The target is a methyltransferase FkbM domain-containing protein from Cyanophyceae.

Target sequence: MRFPQGAELEVLKGGAAVLSRGVLAIETEVEFSPIYLNQPLFADIDVYLREHDFTLFDLRNSYRVRARSPIASTRQGQLLWGEAFYFQDPIAENNNCQIQEPERIFKLACIADILGFPDYALELLEYLTVNYGTNPEYNFADTIIESLSNFPELVKMGLDSLAVVANIRSFLKN

Starting minibinder: RRDFFDDFDLDDRLFGRFGIQAPFAFSNSKVVLFLDDDDGDIKVVVFNKDDGDFMLYEIPLRRRR

Structure prediction before any mutation:
């Protein structure tokens, strides 16, 4: 007996109170074509997660080749399923997400880096530094500079030309 | 990848792995939740509905002062 697809939405619904309070990021498998009657699809999951203040950051698609076609090799085929990556986005303009405690924003930055969203992680660290950086635990100015130094194009341009560097300059240690 | 479960420390410059997304160790999982559980760690709950099991992992955080 095949295990039914669509259990992802039931898992998310079962954790609704946790989603509102404790969950910072979600990776979930999503389907674009039903295998079973009434199977929840990406659209159903996406609506539900947006209602809980999660924003879709990436969708890594998987395809099924149309193997009966004599020209199947010309494309990856049919978009069938994927992995969707959702984050809370507390620093986005006009979102319903309450400004979180700085420790939660720090954890969100760590998760973003772990999942391969260093651009978002850097934004969150800048936010923490600018808004909470008088507390040394939330001053990430040196870390931000060191991270930016690993991008050859930015180094060639000169890090001082970056707006982020201007914004954090007063937090840099001498 | 072992790096996923190692201690996370921003001072080790994890951001220095630019252009290379860390492989996601849970890519065959149905749902992965990343939680703040009011301690110093990140909790990770992994659901694999193919067999109905749930797994809990922790990502310890460390911060240079």
């Amino acid at each position: 007996m095949r295990f039914p697809q669509g259990a992802e939405l039931e898992v998310l619904k079962g954790g609704a109170a946790v989603l509102s309070r404790g969950v910072l990021a979600i990776e979930t498998e999503v389907e674009f074509s039903p295998i079973y009657l009434n199977q929840p699809l990406f659209a159903d999951i996406d609506v539900y997660l947006r209602e809980h203040d999660f924003t879709l950051f990436d969708l890594r698609n998987s395809y099924r080749v149309r193997a009966r076609s004599p020209i199947a090799s010309t494309r990856q085929g049919q978009l069938l399923w994927g992995e969707a990556f959702y984050f809370q986005d507390p620093i986005a303009e006009n979102n319903n997400c309450q400004i979180q405690e700085p420790e939660r924003i720090f954890k969100l930055a760590c998760i973003a880096d772990i999942l391969g969203f260093p651009d978002y992680a850097l934004e969150l660290l800048e936010y923490l530094t600018v808004n909470y950086g008088t507390n040394p635990e939330y001053n990430f100015a040196d870390t931000i500079i060191e991270s930016l130094s690993n991008f050859p194009e930015l180094v060639k341009m000169g890090l001082d030309s970056l707006a982020v560097v201007a914004n954090i300059r007063s937090f840099l240690k001498n | 990848r072992r790096d996923f479960f190692d201690d996370f420390d921003l001072d080790d410059r994890l951001f220095g792995r630019f252009g290379i997304q860390a492989p996601f160790a849970f890519s065959n999982s149905k749902v992965v939740l990343f939680l703040d559980d009011d301690d110093g760690d990140i909790k990770v709950v992994v659901f694999n509905k193919d067999d109905g099991d749930f797994m809990l992992y922790e990502i310890p955080l460390r911060r240079r002062r």

All structures and effects were computed rather than measured, by predicting each complex and comparing the modelled interfaces.

Round 1 made Phe8Tyr + Leu35Phe + Asp38Gly + Gly52Glu in the binder. Phe8, in a loop, lay against target Cys110 and Ile114, and Leu35, on the first strand, against target Val18 and Val23; the other two had no steady partners. Predicted affinity increased, and this design became the parent. Tyr8 kept the ring's contacts and added a hydrogen bond to target Asp113, a plausible source of the gain, though Glu52 also reached target Met1 and Arg2.

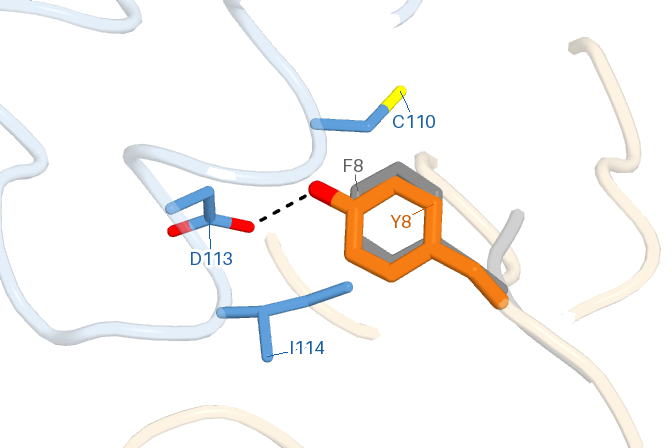
Phe8Tyr beside target Cys110, Asp113 and Ile114, with the old side chain gray, the new one orange and target residues blue. The close-ups each come from a single predicted structure, whose polar contacts are dashed; the text goes by what most predictions agree on, which may be fewer bonds.

Round 2 tried Leu14Val + Phe34Thr + Asp36Ser. Leu14 touched target Ser147. Phe34 paired its backbone with target Leu24 and Ala25 and set its ring against Ile111 and Leu115, while Asp36 formed salt bridges with target Arg104 and Lys107. The predicted loss was large, and the binder could not be placed reliably. Removing hydrophobic bulk and a complementary charge together probably undermined the strand's anchorage.

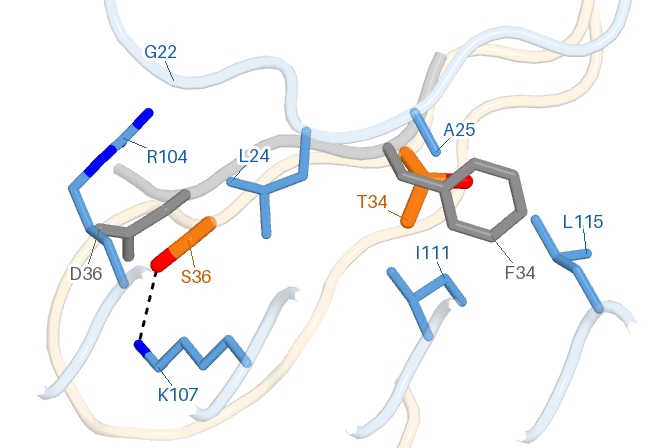
Phe34Thr + Asp36Ser with target Arg104, Lys107, Ile111 and Leu115.

In round 3, Arg13Tyr + Ser29Arg + Phe34Ile + Arg63Trp changed that ring again, along with a serine grazing target Glu29 and two loop arginines: Arg13 paired with target Asp113, and Arg63 with target Glu103 and Glu137. Predicted affinity fell sharply. No dependable complex emerged, so the lost salt bridges and a poorly fitting branched isoleucine both remained suspects.

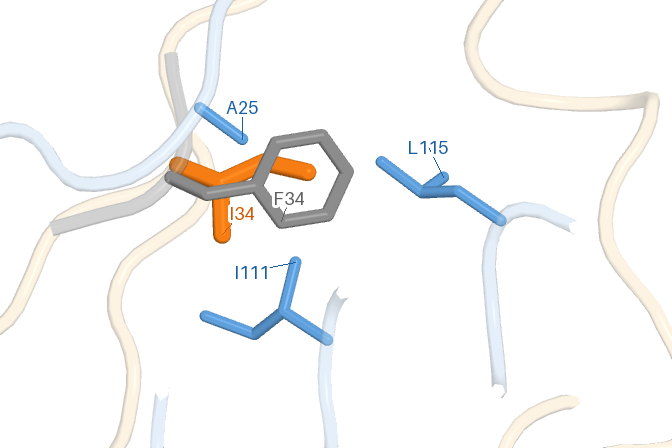
Phe34Ile beside target Ala25, Ile111 and Leu115.

Round 4 brought Leu14Lys + Phe35Tyr + Phe47Ala, at positions touching target Ser147, Val23 and Val11 respectively. Predicted affinity held about level, and the parent stayed. Lys14 found a salt bridge to target Glu146, Tyr35 remained on Val23, and Ala47 met target Phe3. The new charge pair may have offset the loss of a ring from the binder's second strand.

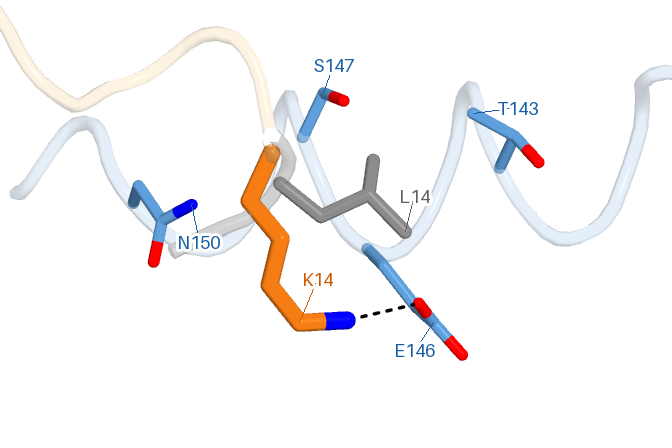
Leu14Lys near target Glu146, Ser147 and Asn150.

Round 5, Leu14Val + Phe35Val + Arg63Glu, shrank the side chains on target Ser147 and Val23 and reversed the charge facing target Glu103 and Glu137. The prediction scarcely moved, and nothing was kept. Val14 only brushed Ser147, Val35 touched target Gly22, and Glu63 had no lasting partner, suggesting that Arg63's salt bridges were dispensable.

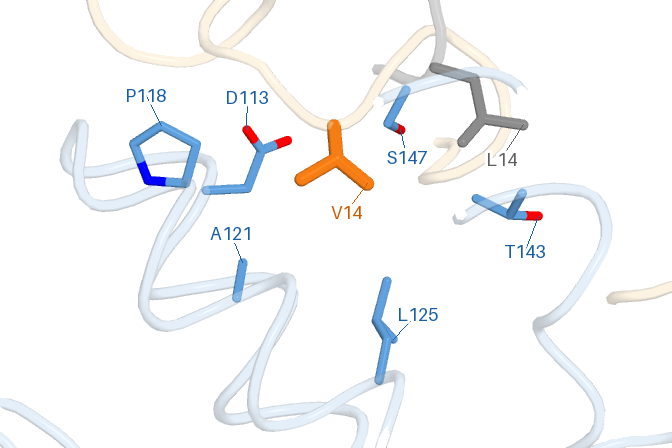
Leu14Val near target Pro118 and Ser147, with the old binder laid onto the new pose.

Round 6 combined Arg13Gly + Leu14Phe + Phe35Val + Leu61Met. The first three positions contacted target Asp113, Ser147 and Val23, and Leu61 lay across target Phe106, Lys107 and Cys110. With no clear predicted gain or loss, the parent stood. Gly13 gave up the salt bridge, but Phe14 reached target Asp113, Ala121 and Leu125, so hydrophobic contact may have compensated.

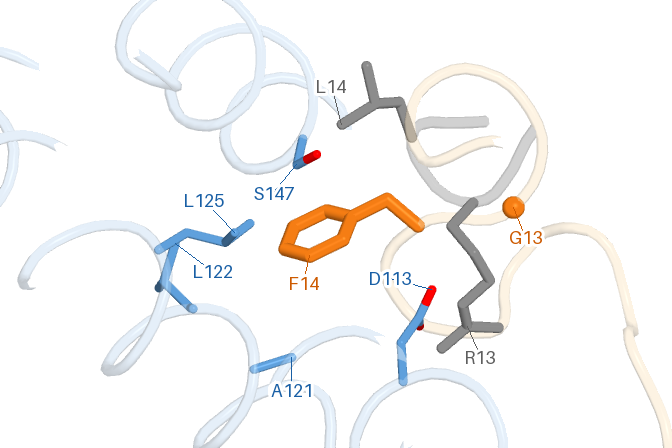
Leu14Phe + Arg13Gly near target Asp113, Ala121 and Leu125, with the old binder laid onto the new pose.

Round 7 introduced Arg13Leu + Gly19Glu + Pro23Arg, replacing the partner of target Asp113 and two helix residues without steady contacts. A predicted gain made this the new parent. Leu13 lay against target Asp113 and Leu125, and neighboring Leu14 gained a backbone hydrogen bond to Asp113 and contact with target Pro118. Glu19 met target Gly116, while Arg23 sat near the like charge of target Arg60. A better-seated hydrophobic loop seemed a likely explanation, although no substitution was isolated.

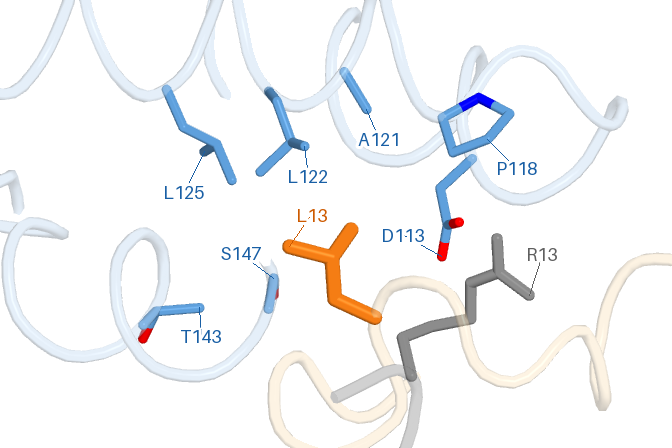
Arg13Leu with target Asp113, Pro118 and Leu125.

Round 8 made Phe34Leu + Asp36Val + Arg64Gly. Arg64 had no steady partner, whereas Phe34 and Asp36 held the backbone of target Gly22, Leu24 and Ala25 and the helix bearing Arg104 and Lys107. Predicted affinity decreased. The binder shifted, with Leu34 on target Ile26 and Val36 against Gly22, and both positions lost their backbone hydrogen bonds. Valine cannot form salt bridges, which may have let the strand slip.

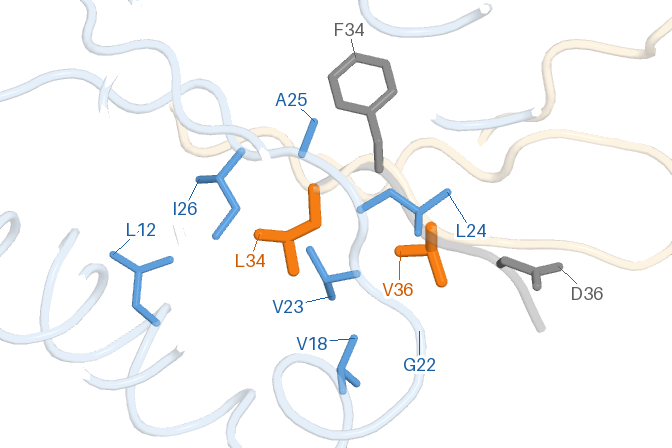
Phe34Leu + Asp36Val along target Gly22 to Ile26.

Round 9 tried Phe34Leu + Arg63Lys + Arg64Gly, this time leaving Asp36 in place and changing the arginine that touched target Phe106 and the Glu137 backbone. Predicted affinity was essentially unchanged, as was the parent. Leu34 preserved the backbone pairing and the contacts with target Ala25, Ile111 and Leu115, and Lys63 bridged to target Glu103 and Glu137. Leucine therefore seemed adequate, pointing to Asp36Val as the trouble in round 8.

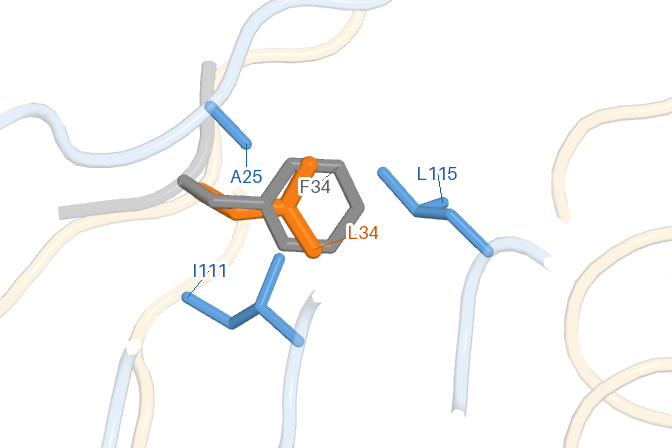
Phe34Leu with target Ala25, Ile111 and Leu115.

In round 10 came Leu10Phe + Phe35Leu + Asp41Glu + Ile42Phe. Leu10 nestled among target Phe106, Phe140 and Thr143, and Phe35 touched target Leu19 and Val23. Asp41 made a backbone hydrogen bond to target Lys107, and Ile42, on the second strand, met Lys107 and Ile111. The result was a large predicted loss. Phe10 reached target Cys110 and Phe42 target Ile114, while binder Tyr8 lost its packing against Asp113 and binder Ile59 left Ile114. The larger rings perhaps crowded their neighbors, but these modest changes hardly explained so steep a drop.

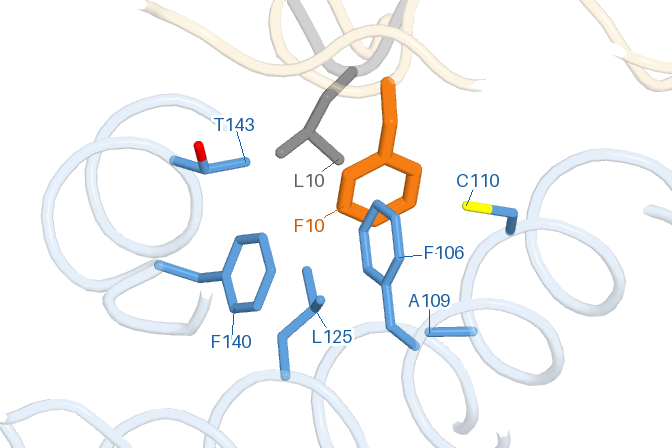
Leu10Phe among target Phe106, Cys110 and Phe140.

Round 11, Asp36Phe + Ile42Arg + Ile59Ser, replaced the salt-bridging aspartate and the isoleucines covering target Ile111 and Ile114. Predicted affinity dropped steeply, leaving no trustworthy arrangement of the chains. Removing an acid and adding a base near target Lys107 probably created repulsion, compounded by lost hydrophobic cover.

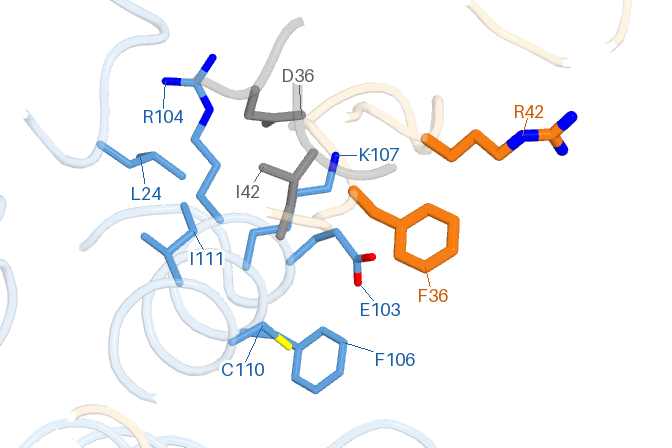
Ile42Arg + Asp36Phe laid onto the parent's pose, near target Arg104, Lys107 and Ile111.

Round 12 made Lys30Pro + Phe34Leu + Asp36Val + Lys49Arg, adding two lysine substitutions to the pair from round 8. Lys30 formed a salt bridge with target Glu8 and paired backbones with target Glu29, whose charge Lys49 engaged. A large predicted loss followed. The binder shifted again, Leu34 moved to target Ile26, and Pro30 and Arg49 made only glancing contacts. Proline lacks an amide hydrogen, so the strand was probably loosened at both ends.

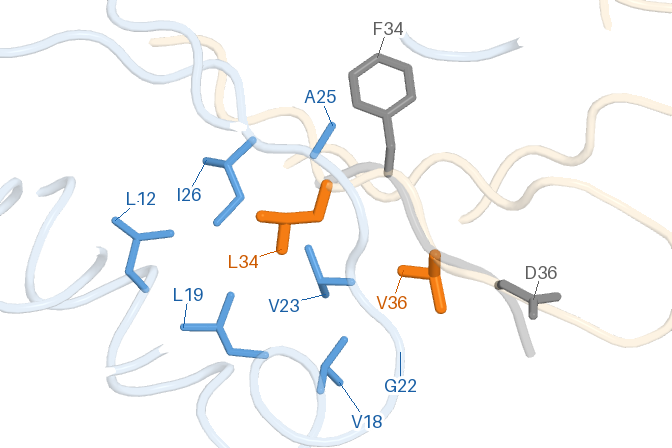
Phe34Leu + Asp36Val beside target Gly22, Val23, Ala25 and Ile26.

Round 13 tested Tyr8Ile + Leu14Asn + Asp41Ala. Tyr8 and Leu14 hydrogen-bonded to target Asp113, Leu14 also lay among target Pro118, Leu122, Ser147 and Phe151, and Asp41 bonded to target Lys107. The predicted effect was roughly neutral, and the parent was retained. In a shifted pose, Ile8 kept target Cys110 and Ala41 kept the backbone bond. Asn14 hydrogen-bonded to target Glu146 and Asn150, possibly repaying the lost contacts.

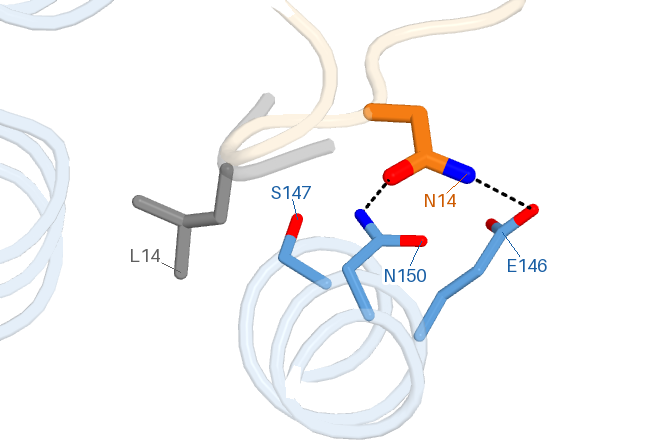
Leu14Asn near target Glu146 and Asn150, with the old binder laid onto the new pose.

Round 14 combined Lys30Pro + Val31Ser + Asp36Val + Ile42Val, altering both charged ends of the first strand, a valine against target Glu8, Val11 and Thr28, and the isoleucine on target Lys107 and Ile111. Predicted affinity decreased greatly. Val42 kept its partners, but the binder moved, and Ser31 took over the backbone pairing with target Glu29. This looked like a strand slipping out of register without its salt bridges.

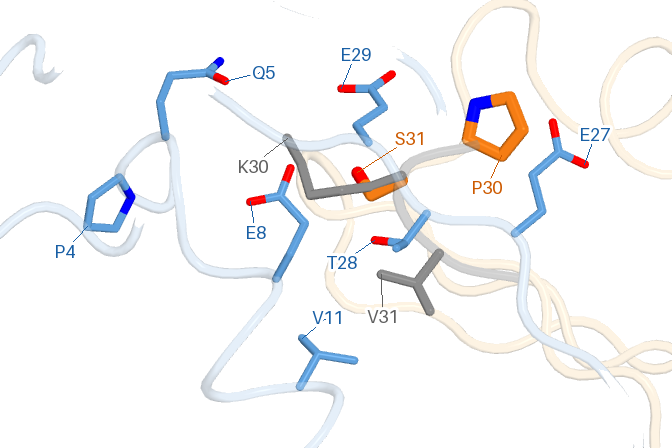
Lys30Pro + Val31Ser with target Glu8, Val11, Thr28 and Glu29.

Round 15 brought Leu10Gln + Leu13Asp + Glu52Arg + Arg63Gln. The leucines covered target Phe106, Phe140 and Leu125, Glu52 touched target Phe3, and Arg63 met Phe106 and Glu137. The predicted loss was severe. The pose changed, and none of the new residues held a steady contact. Polar side chains presumably suited this greasy patch poorly, and target Asp113 may have repelled binder Asp13.

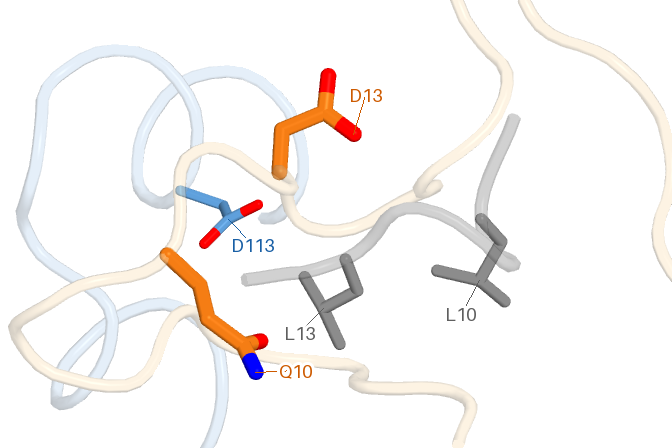
Leu13Asp + Leu10Gln near target Asp113, with the old binder laid onto the new pose.

Round 16 tried Asp12Asn + Phe15Lys + Phe34Leu. Asp12 grazed target Asp113, Phe15 rested on target Asn150, and Phe34 sat against target Ala25, Ile111 and Leu115. Predicted affinity rose, and all three were carried forward. Leu34 kept the same partners, Asn12 and Lys15 only skimmed the target, and binder Glu19 gained a backbone hydrogen bond with target Ile114. Since Phe34Leu had appeared in a neutral round, reduced repulsion near Asp113 was a plausible reason, though the contacts did not settle it.

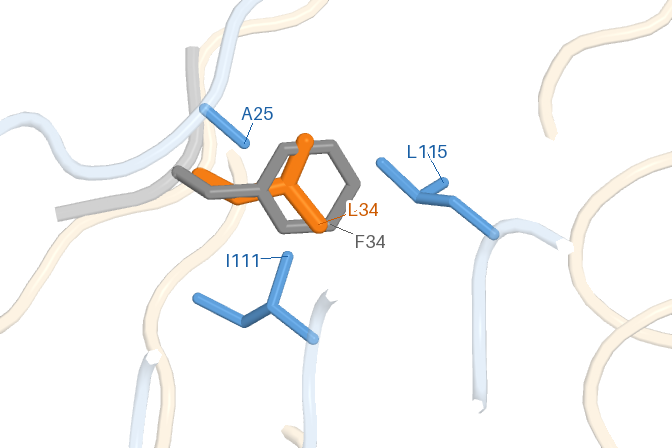
Phe34Leu against target Ala25, Ile111 and Leu115.

Round 17 made Leu10Ala + Glu19Gly + Val31Ile + Phe47His. Leu10 occupied the target's aromatic patch, Glu19 met target Ile114 and Gly116, and Val31 and Phe47 shared target Val11. Predicted affinity fell far below the parent's. Ile31 kept its contacts, but Ala10 reached only target Phe106, Gly19 lost the backbone bond, and His47 left Val11. Several separate losses of contact probably added up.

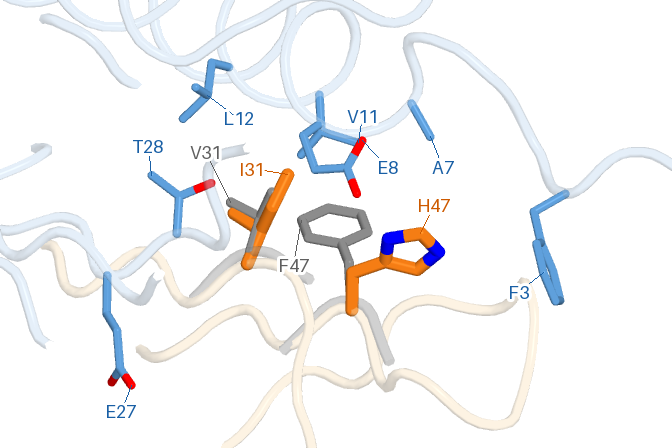
Val31Ile + Phe47His near target Ala7, Glu8 and Val11.

In round 18, Tyr8Gln + Leu13Asn + Ile42Met + Phe47Trp replaced residues resting on target Cys110, Leu125, Ile111 and Val11 respectively. There was a heavy predicted loss, with no credible placement of the binder. Making the loop polar may have hurt as in round 15, though the second-strand substitutions could also have contributed.

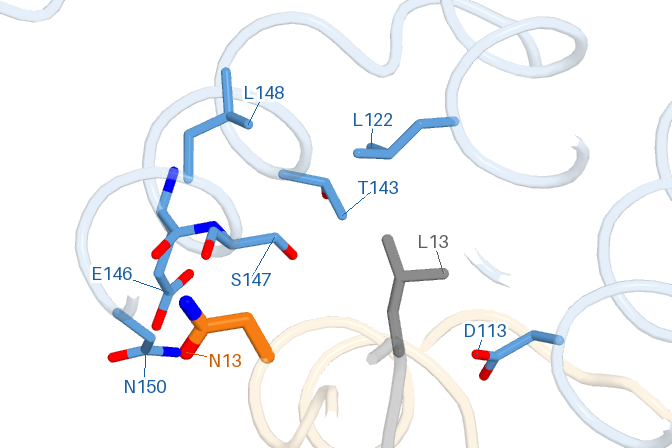
Leu13Asn laid onto the parent's pose, near target Asp113, Leu122 and Ser147.

Round 19 introduced Glu19Val + Leu34Asp + Ile42Val + Asp53Glu. Glu19 bonded to target Ile114, Leu34 and Ile42 shared target Ile111, and Asp53 had no regular partner. Predicted affinity plunged, and the binder's position became uncertain. The likeliest cause was the cost of burying a carboxylate at position 34 among nonpolar target side chains.

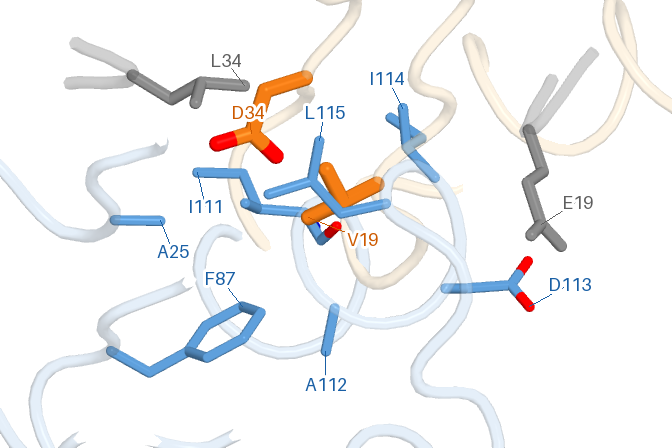
Leu34Asp + Glu19Val laid onto the parent's pose, near target Ala25, Ile111, Ile114 and Leu115.

The best design was that of round 16, which carried the substitutions of rounds 1, 7 and 16 and showed a large predicted gain over the start, with a confidently modelled interface.

Final sequence: RRDFFDDYDLDNLLKGRFEIQARFAFSNSKVVLLFDDGDGDIKVVVFNKDDEDFMLYEIPLRRRR

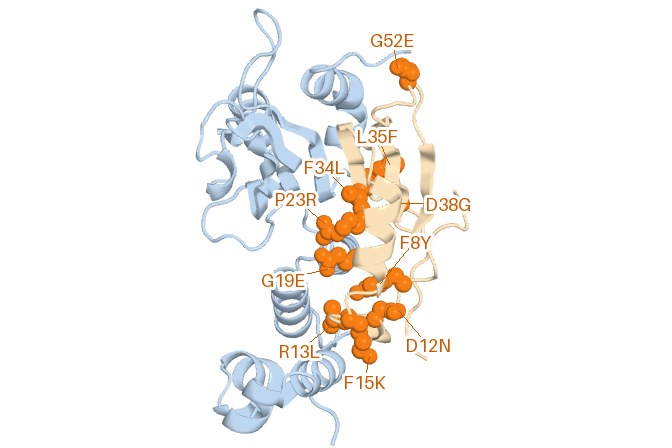
The final complex, with the target pale blue, the binder pale orange and side chains that differ from the start as orange spheres.

The predictions favored a binder whose residues 30 to 36 paired backbones with the target between Gly22 and Glu29. That segment did best with Lys30 facing target Glu8 and Glu29, leucine or phenylalanine at 34 against target Ile111 and Leu115, and Asp36 facing target Arg104 and Lys107. They also favored hydrophobic cover for the target's helices from binder Tyr8, Leu10, Leu13, Ile42 and Ile59, with hydrogen bonds to target Asp113. Binder positions 14, 35 and 63 tolerated varied chemistry.

Substitutions always came in groups, so individual blame remained an inference, but every variant that replaced Asp36, Leu10 or Ile42 lost predicted affinity. The predictions also argued against proline at 30, polar residues at 10, 13 or 34, and bulky rings at 10 and 42 together.